# Designing an antibody Fv against a DUF2958 domain-containing protein

The target is a DUF2958 domain-containing protein from Mesorhizobium.

Target sequence: MIPIAQMEKLLENGRASAERGRSLDHFPVVRIISLDTGSEWLLSERSPHNDMLAFGAFFPGDGSVPLMGWVSIPGLIYNRSRAGRLLDFDPDYRPSKPIGAIAPEVRFVGEIPSKP

Starting antibody, VH and VL, numbered sequentially along each chain: VH: QVQLQHSGGGLEQPGGSLRISCAASGFTVRDYAMSWVRQAPGKGLQWVSTILADSGSTHYADSVRGRFTVSRDTSKNMVYLQMNSLRVEDTALYYCVKGDGEKFFWGQGTLVTVSS VL: DIQMTQSPATLSVSPGETVTLSCRASQSVGFLLAWYRHKAGQAPMILVSGASYRHSGAPARFSGSGYGTEFTLTITSLQSEDFAVYYCLQYDDDPWTFGQGTKVEVK

Backbone model:
């Protein structure tokens, strides 16, 4: 479960991006991991037009190229791996640089995976 | 079904004034950052001005600051560019641009000619 | 202001060829970089934004990449409509700034 403070920060970032008509290179706010697959999500925004959507980077556990795009927040919270495990929210995440700088080779797509 | 319909272009003398307009359909102009971009004959594109979504704050290129004013009329779903103290170098095809995250929608443009 | 430098200025190629266009920013713009194609008498057609996001109206033969200060647009299997001027633009900071363009012309 993502803490309320981080959900509000995601929305604050999303509102700033929407005001300017573009996604911005924010620092990530939320880190989510799949211990089963090694996959990782870094989220930086929440859409003010659909607050169940987040924007961020997905790092596949198999080491393939990272993806950036939109993801379902309910999907991240409720989807289970093949082993039946929920994704793990990292309560201690502290970003040091903008989301694009963390994954400069990222490929933008419309939607990133929400399932481990 | 986003449409941006231009009007108000034409011929003016240096020092004159002209207002060009952009009628929007398929969306509400207040909800999106709206920009003016121009292309002078034989030149590349140049950003002119932006009016931000909710705040309505306005931003201008240095070359037009103090002479041009961007505004909107939300009841008519219109964006305007008031051009005062026109110069020969303001001669260009002027485009109205809707910003929507990773997407930009461009109108067909309206020609403004400034000559003696 | 952030200066955007495109290279080459002109590219003479035949239909069906693959080309790569370059764009350099004077300071980092993160991923906030777009590419568009402009043909005389038409509205600019945006091809890529976010450095690598191809717009749904843009043909699949266009792909972009880059982050920070160095960006590329690749066009595979050039078509007749691709002979045009291509521009990059940064929208990280105001004012938006544009490259001077790369003209792609028939050899």
């Amino acid at each position: 479960m993502i803490p309320i403070a981080q959900m509000e920060k995601l929305l604050e970032n999303g509102r700033a991006s929407a005001e300017r008509g573009r996604s911005l290179d924010h620092f990530p706010v939320v880190r989510i991991i799949s211990l089963d697959t090694g996959s990782e999500w870094l989220l930086s925004e929440r859409s003010p037009h659909n607050d169940m959507l987040a924007f961020g980077a997905f790092f596949p556990g198999d080491g393939s190229v990272p993806l950036m795009g939109w993801v379902s927040i309910p999907g991240l919270i409720y989807n289970r791996s093949r082993a039946g495990r929920l994704l793990d929210f990292d309560p201690d995440y502290r970003p040091s640089k903008p989301i694009g700088a963390i994954a400069p080779e990222v490929r933008f797509v419309g939607e990133i995976p929400s399932k481990p | 079904q986003v449409q941006l319909q231009h009007s108000g272009g034409g011929l003016e003398q240096p020092g004159g004034s002209l207002r060009i307009s952009c009628a929007a359909s398929g969306f509400t102009v207040r909800d999106y950052a709206m920009s003016w971009v121009r292309q002078a004959p034989g030149k590349g594109l140049q950003w002119v001005s932006t009016i931000l979504a909710d705040s309505g704050s306005t931003h201008y290129a240095d070359s037009v600051r103090g002479r041009f004013t961007v505004s909107r009329d939300t009841s008519k779903n219109m964006v305007y560019l008031q051009m005062n103290s026109l110069r020969v170098e303001d001669t260009a095809l002027y485009y109205c641009v809707k910003g929507d995250g990773e997407k930009f929608f461009w109108g067909q443009g309206t020609l403004v000619t400034v000559s003696s | 202001d952030i200066q955007m430098t495109q290279s080459p200025a002109t590219l003479s190629v035949s239909p069906g060829e693959t080309v790569t266009l370059s764009c350099r920013a004077s300071q980092s713009v993160g991923f906030l970089l777009a590419w568009y194609r402009h043909k005389a008498g038409q509205a600019p057609m945006i091809l890529v934004s976010g450095a690598s996001y191809r717009h749904s109206g843009a043909p699949a033969r266009f792909s972009g990449s880059g982050y920070g200060t160095e960006f590329t647009l690749t066009i595979t299997s050039l078509q007749s409509e691709d002979f045009a001027v291509y521009y990059c633009l940064q929208y990280d900071d105001d004012p938006w700034t544009f490259g001077q363009g790369t003209k792609v012309e028939v050899k």

The structures here are computed models and the outcomes are computed from them, so every statement about binding is a prediction, not a measurement.

## CDR-H2 at Glu19, and the light-chain loops around Phe108

The first variant paired VH Ala53 to Gly with VL Phe31 to Ile. Relative to the starting design, its predicted affinity for the target was lowered, and by a wide margin. Ala53, in CDR-H2, had packed against target Glu19 and shared a backbone-to-backbone hydrogen bond with it. Phe31, in CDR-L1, had covered Ser23, Leu24, Asp25, Met68 and Phe108. The new model gave no placement reliable enough to read contacts from. Losing the broad aromatic ring of Phe31 may have mattered, but the two changes were not separated. The starting design remained the incumbent.

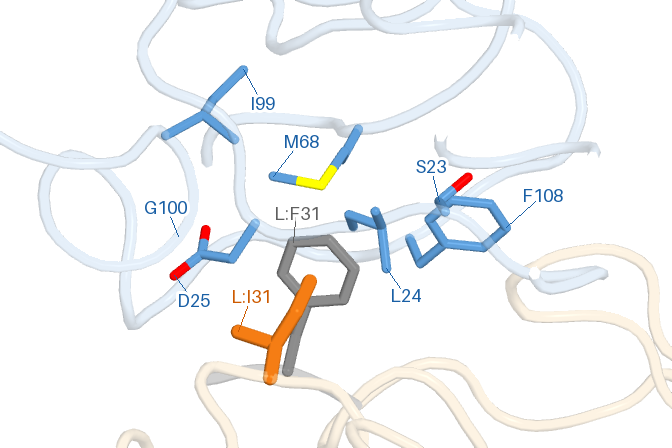
VL Phe31 to Ile, with the old side chain in gray, the new one in orange and target residues including Leu24, Met68 and Phe108 in blue. Dashes in these pictures mark polar contacts in a single prediction; the description keeps to bonds found in a majority of the models.

Next came VH Ser55 to Asp. With this change, the antibody was predicted to bind the target far less avidly. Ser55, in CDR-H2, had made two kinds of hydrogen bond to Glu19, one from its backbone and one from its side chain. Neither could be confirmed in the variant, whose pose was uncertain. A likely reason is charge: aspartate put a second negative group against the acidic Glu19. The incumbent stood.

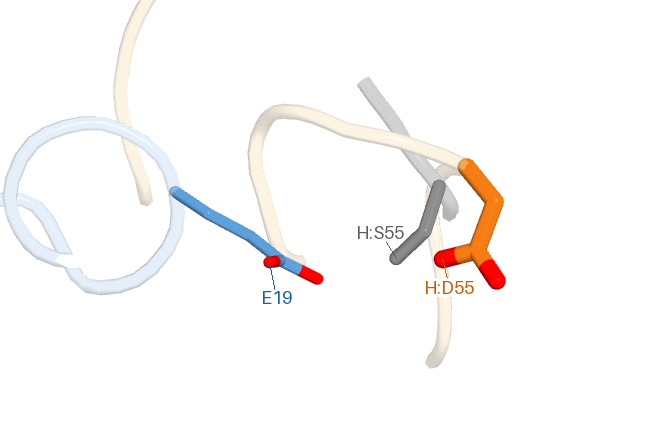
VH Ser55 to Asp beside target Glu19.

VL Ser52 to Gly followed. In its presence, predicted binding to the target appeared diminished. Ser52 lies in CDR-L2, and its side chain had hydrogen-bonded to the backbone of target Phe108. Glycine has no side chain to make that bond, which probably contributed to the loss, although the variant's own contacts could not be read with confidence. The change was dropped.

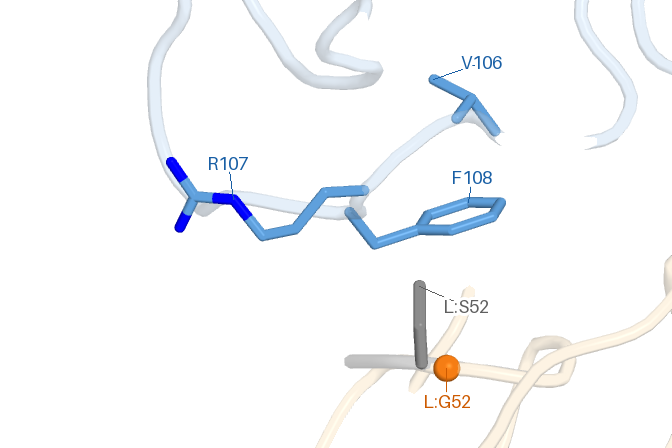
VL Ser52 to Gly near target residues Val106, Arg107 and Phe108.

The same position was tried again as VL Ser52 to Arg, together with VL Leu32 to Ile. This variant's predicted affinity sank far below the incumbent's. Leu32, in CDR-L1, had packed on target Leu24, while Ser52 held the Phe108 backbone. The model no longer settled on a dependable arrangement for either. Arginine is much larger than serine and may not have fitted, but the pairing leaves the blame unassigned. Neither change was kept.

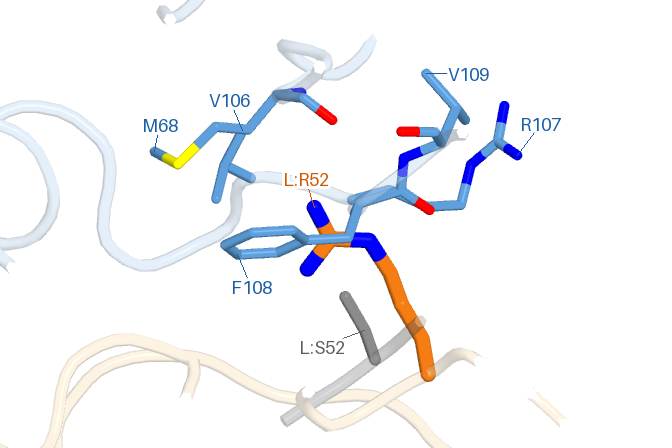
VL Ser52 to Arg, laid onto the earlier design's pose, near target residues Met68, Val106, Phe108 and Val109.

VH Ser55 to Gly returned to CDR-H2. Against this variant, the incumbent was predicted to be the better binder of the target. Glycine keeps a backbone but lacks the hydroxyl that had bonded to Glu19. Losing that side-chain bond is a plausible reason for the drop, though no trustworthy pose was available to show what replaced it. Ser55 was retained.

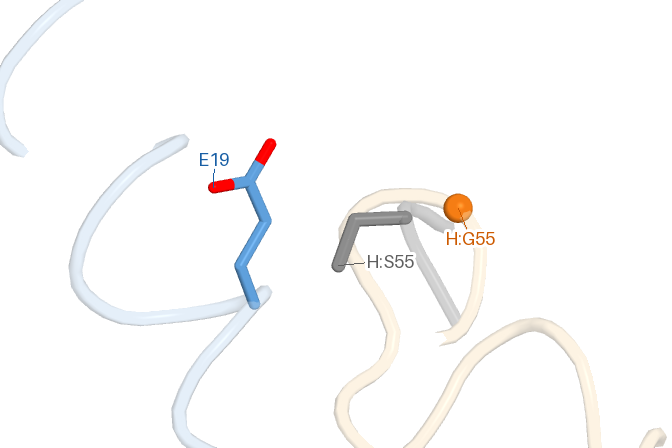
VH Ser55 to Gly beside target Glu19.

VH Ser55 to Tyr tested the opposite extreme of size. Relative to the incumbent, predicted affinity for the target was lowered sharply. Tyrosine also carries a hydroxyl, but at the end of a bulky ring. The model could not place it convincingly against Glu19, and size is the likeliest objection, since serine had bonded there from close in. Ser55 stayed once more.

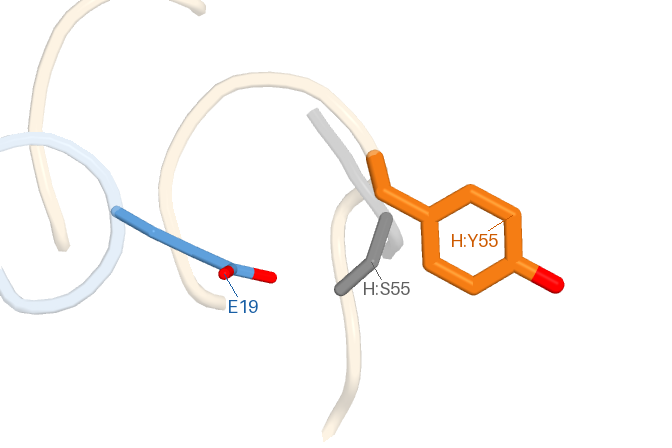
VH Ser55 to Tyr beside target Glu19.

## CDR-H3 over the strands, with CDR-L3 alongside

The next variant joined VH Gly56 to Ser with VH Gly101 to Tyr. With both in place, the antibody was predicted to bind the target more avidly, and it became the incumbent. Residue 56, in CDR-H2, had no steady target contact before or after. Residue 101, in CDR-H3, had offered only a backbone-to-backbone hydrogen bond with Gly21. Tyr101 kept that bond, packed on Ser17, Arg22, Ser23, Glu45, Phe55 and Trp70, and hydrogen-bonded to Glu45. An aromatic ring with a polar tip suits such a mixed surface, so the tyrosine probably helped, but the contribution of Ser56 was not isolated.

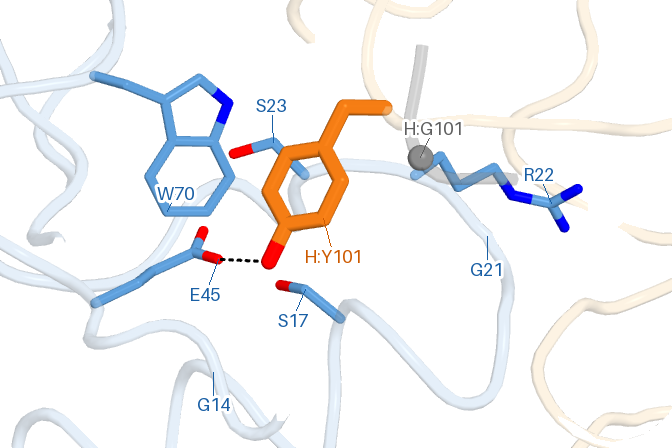
VH Gly101 to Tyr among target residues Ser17, Arg22, Glu45 and Trp70.

VH Tyr101 to Met then probed the new side chain. In its presence, predicted binding appeared diminished. Methionine still packed on Ser23 and Trp70, but the rest of the tyrosine's packing was gone, as were the hydrogen bonds to Gly21 and Glu45. VH Tyr32 gained a contact with His49, evidently too little to compensate. Methionine is flexible and nonpolar, and could not replace the hydroxyl's bond to Glu45. Tyr101 was kept.

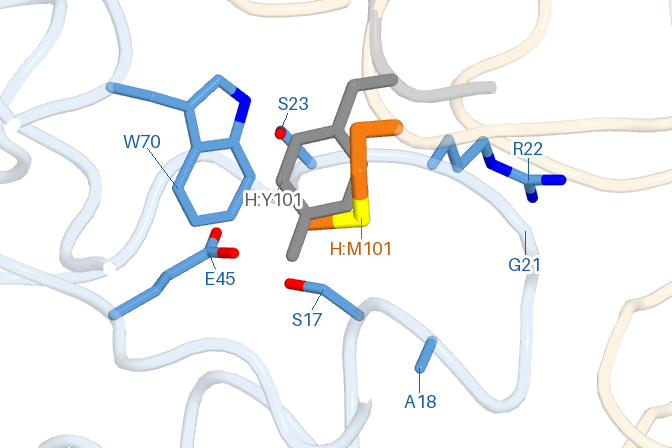
VH Tyr101 to Met near target residues Ser17, Ser23, Glu45 and Trp70.

VH Gly99 to Asp was combined with VL Tyr91 to Glu. This variant's predicted affinity fell far below the incumbent's. Residue 99, in CDR-H3, touched the target only in passing before and after. Residue 91, in CDR-L3, kept its packing and backbone hydrogen bond on Arg22, and the glutamate even added a salt bridge there. Elsewhere, VH Asp100 lost its bond with Gly21, VH Tyr101 its bond with Glu45, and VH Asp31 its packing on His49. Those losses may have outweighed the new salt bridge, but which change caused them is unknown. Both were discarded.

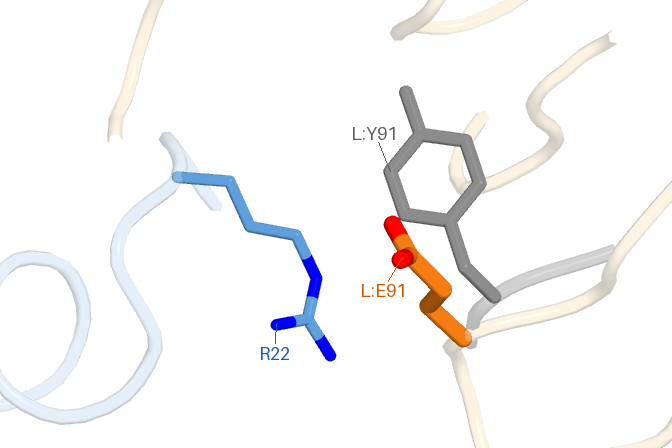
VL Tyr91 to Glu beside target Arg22.

VH Asp100 to Thr came with VH Glu102 to Met. The incumbent was predicted to be the better binder than this variant too. Both residues sit in CDR-H3. Thr100 preserved the backbone-to-backbone hydrogen bond with Gly21, and Met102 packed on Phe108 much as Glu102 had. The listed contacts were therefore unchanged and do not explain the decline. The incumbent stood.

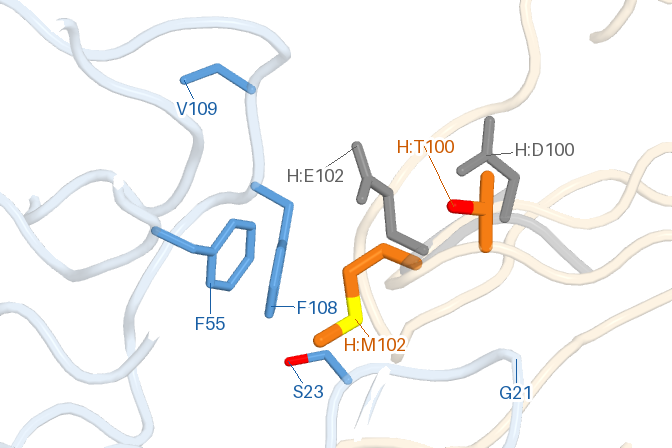
VH Asp100 to Thr and VH Glu102 to Met, with target residues Gly21, Phe55 and Phe108.

## CDR-H2 on Glu19 and Arg20, CDR-L2 on Phe108

VH Leu52 to Lys moved back to CDR-H2. Relative to the incumbent, predicted affinity for the target was greatly lowered. Leu52 had packed across Glu19 and Arg20 on the target helix. No reliable contacts could be read for the lysine. Its positive charge might have been welcome to Glu19 but not to Arg20, and it gave up leucine's compact nonpolar surface. Leu52 was kept.

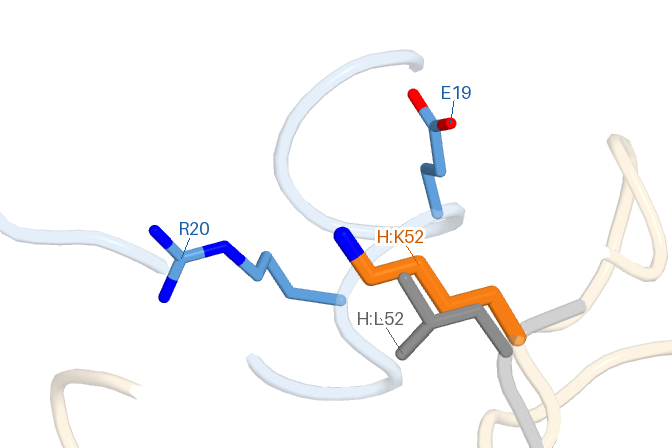
VH Leu52 to Lys beside target residues Glu19 and Arg20.

With VL Tyr53 to Glu, the antibody was predicted to bind the target less avidly. Tyr53, in CDR-L2, had packed on Phe108, whereas the glutamate made only fleeting contact with it. Neighbouring VL Ser52 also lost its side-chain hydrogen bond to the Phe108 backbone. A charged, nonaromatic group is a poor partner for a phenylalanine ring, which fits the result. Tyr53 remained.

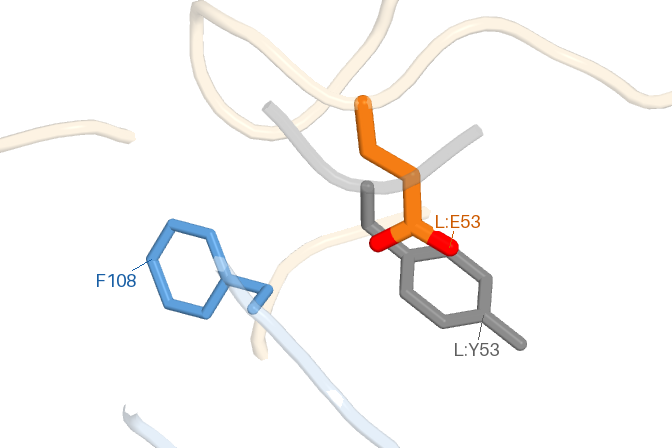
VL Tyr53 to Glu beside target Phe108.

VH Leu52 to Ile was a much gentler substitution on paper. In its presence, predicted binding nevertheless appeared strongly diminished. Isoleucine is as nonpolar as leucine and the same size, so neither property accounts for the loss. The different branching may have spoiled the packing on Glu19 and Arg20, but without a settled pose that remains a guess. Leu52 stayed.

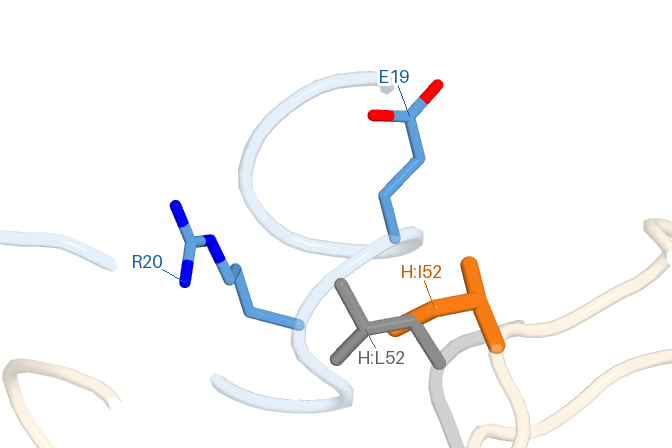
VH Leu52 to Ile beside target residues Glu19 and Arg20.

## CDR-H3 and CDR-L1 across the aromatic patch

VH Glu102 to Phe revisited CDR-H3. This variant's predicted affinity rose above the incumbent's, and it took over that role. Glu102 had packed on Phe108 alone; Phe102 reached both Phe55 and Phe108. Replacing a charged side chain with an aromatic one beside two phenylalanines probably favored the contact. VL Asp94 also gained a salt bridge with Arg22.

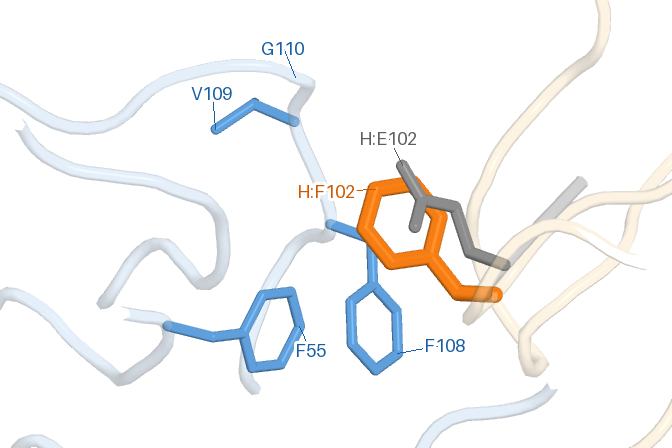
VH Glu102 to Phe near target residues Phe55, Phe108 and Val109.

VH Tyr101 to Val was built on that design. The incumbent was predicted to be much the better binder of the target. Tyr101 had been packing on Ser17, Ser23, Glu45, Phe55 and Trp70, with hydrogen bonds to Gly21, Ser23 and Glu45. Valine is small and has no polar group, so it could neither span that surface nor replace the side-chain bond to Glu45. Its own pose was unclear. Tyr101 was retained.

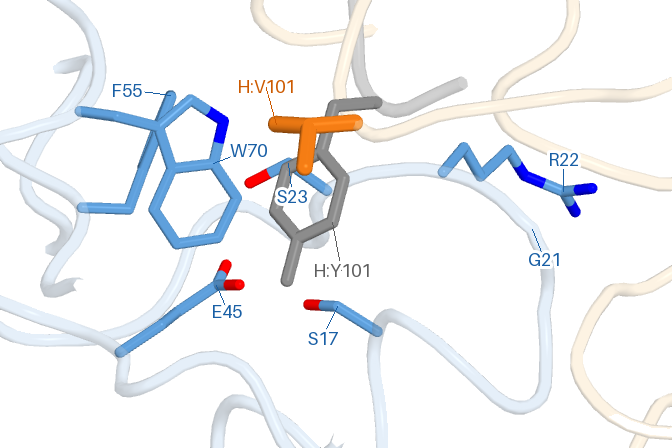
VH Tyr101 to Val among target residues Ser17, Glu45, Phe55 and Trp70.

VL Phe31 to Pro tested CDR-L1 by itself. Relative to the incumbent, predicted affinity was lowered by a large step. Phe31 had by then packed on Gly100, Pro104, Val106 and Phe108. Proline is smaller, not aromatic, and restricts the backbone, any of which could have disturbed the loop; the model offered no firm placement to decide between them. Phe31 was kept.

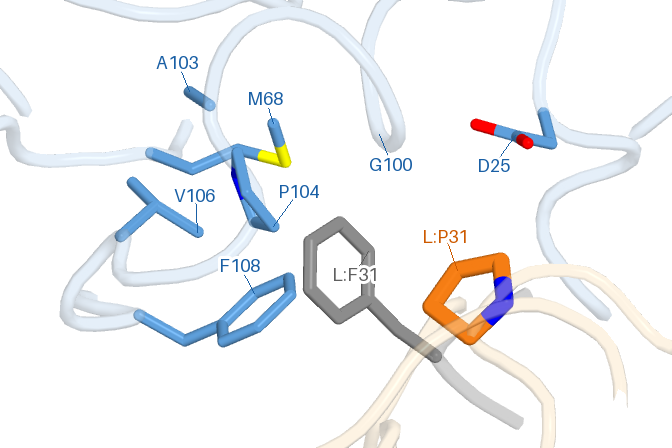
VL Phe31 to Pro near target residues Met68, Pro104, Val106 and Phe108.

VH Tyr101 to Pro was paired with VL Asp92 to Glu. With these changes, the antibody was predicted to bind the target far less avidly. Proline lacks the ring and hydroxyl that Tyr101 had used around Glu45 and Trp70. Asp92, in CDR-L3, had hydrogen-bonded to Arg22 through its backbone. Neither replacement had a dependable pose. Loss of the tyrosine is a reasonable suspect, but the effect of Glu92 was not isolated. Both were rejected.

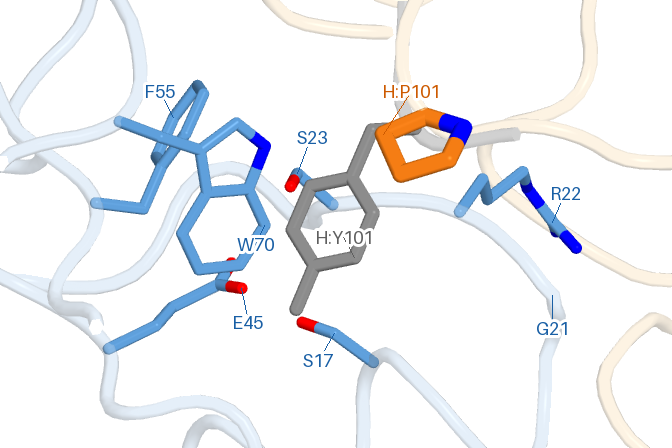
VH Tyr101 to Pro among target residues Gly21, Glu45, Phe55 and Trp70.

VL Leu32 to Asn changed CDR-L1 next to Arg22. In its presence, predicted binding to the target appeared enhanced, and the change was adopted. Leu32 had packed on Arg22. Asn32 did the same and added a side-chain hydrogen bond to the backbone of Ser23, a bond leucine cannot make and a likely source of the gain. VL Phe31 also picked up Met68, while VL Asp94 lost its salt bridge with Arg22.

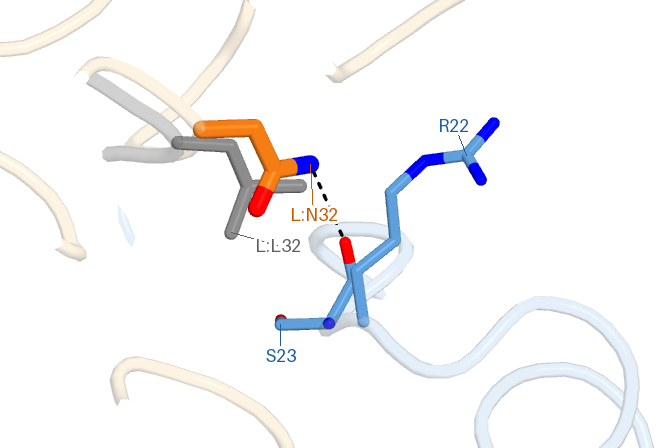
VL Leu32 to Asn beside target residues Arg22 and Ser23.

That last variant was the best overall. It carried VH Gly56 to Ser, Gly101 to Tyr and Glu102 to Phe, plus VL Leu32 to Asn, and its predicted binding was far better than the starting design's.

Best design, VH and VL: VH: QVQLQHSGGGLEQPGGSLRISCAASGFTVRDYAMSWVRQAPGKGLQWVSTILADSSSTHYADSVRGRFTVSRDTSKNMVYLQMNSLRVEDTALYYCVKGDYFKFFWGQGTLVTVSS VL: DIQMTQSPATLSVSPGETVTLSCRASQSVGFNLAWYRHKAGQAPMILVSGASYRHSGAPARFSGSGYGTEFTLTITSLQSEDFAVYYCLQYDDDPWTFGQGTKVEVK

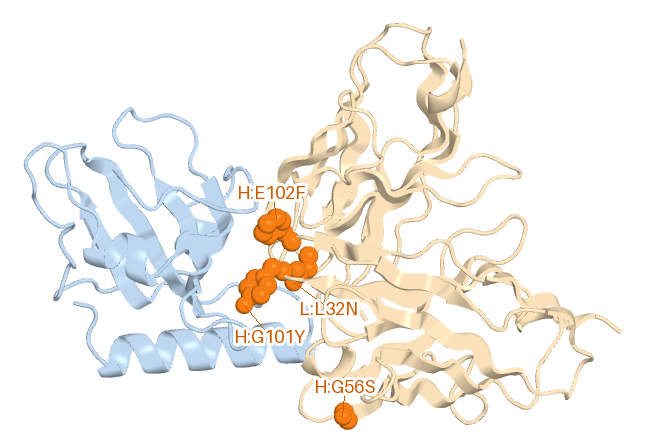
The whole final complex, with the target in pale blue, the binder in pale orange and the side chains that differ from the start as orange spheres.

## What this target wants from a binder

The predictions favor a close, compact CDR-H2 on the target helix. VH Ser55 should stay small and keep its hydroxyl for Glu19; acid, bulk and a bare glycine all fared worse there. VH Leu52 should stay leucine, since even isoleucine was predicted to be costly.

In CDR-H3, position 101 favors tyrosine, which packs towards Trp70 and bonds to Glu45. Methionine and valine were each predicted to be inferior, and proline was too, though in company. Position 102 favors phenylalanine against Phe55 and Phe108.

On the light chain, the predictions favor aromatic residues at Phe31 and Tyr53, a small hydroxyl side chain at Ser52, and a polar one at position 32 that can reach the Ser23 backbone. It seems wise to avoid negative charge facing Glu19 or Phe108, and to distrust a new salt bridge to Arg22 if contacts elsewhere are lost. The separate effects of VH Ser56, and of the changes at VH Ala53, Gly99 and Asp100 and at VL Tyr91 and Asp92, remain open.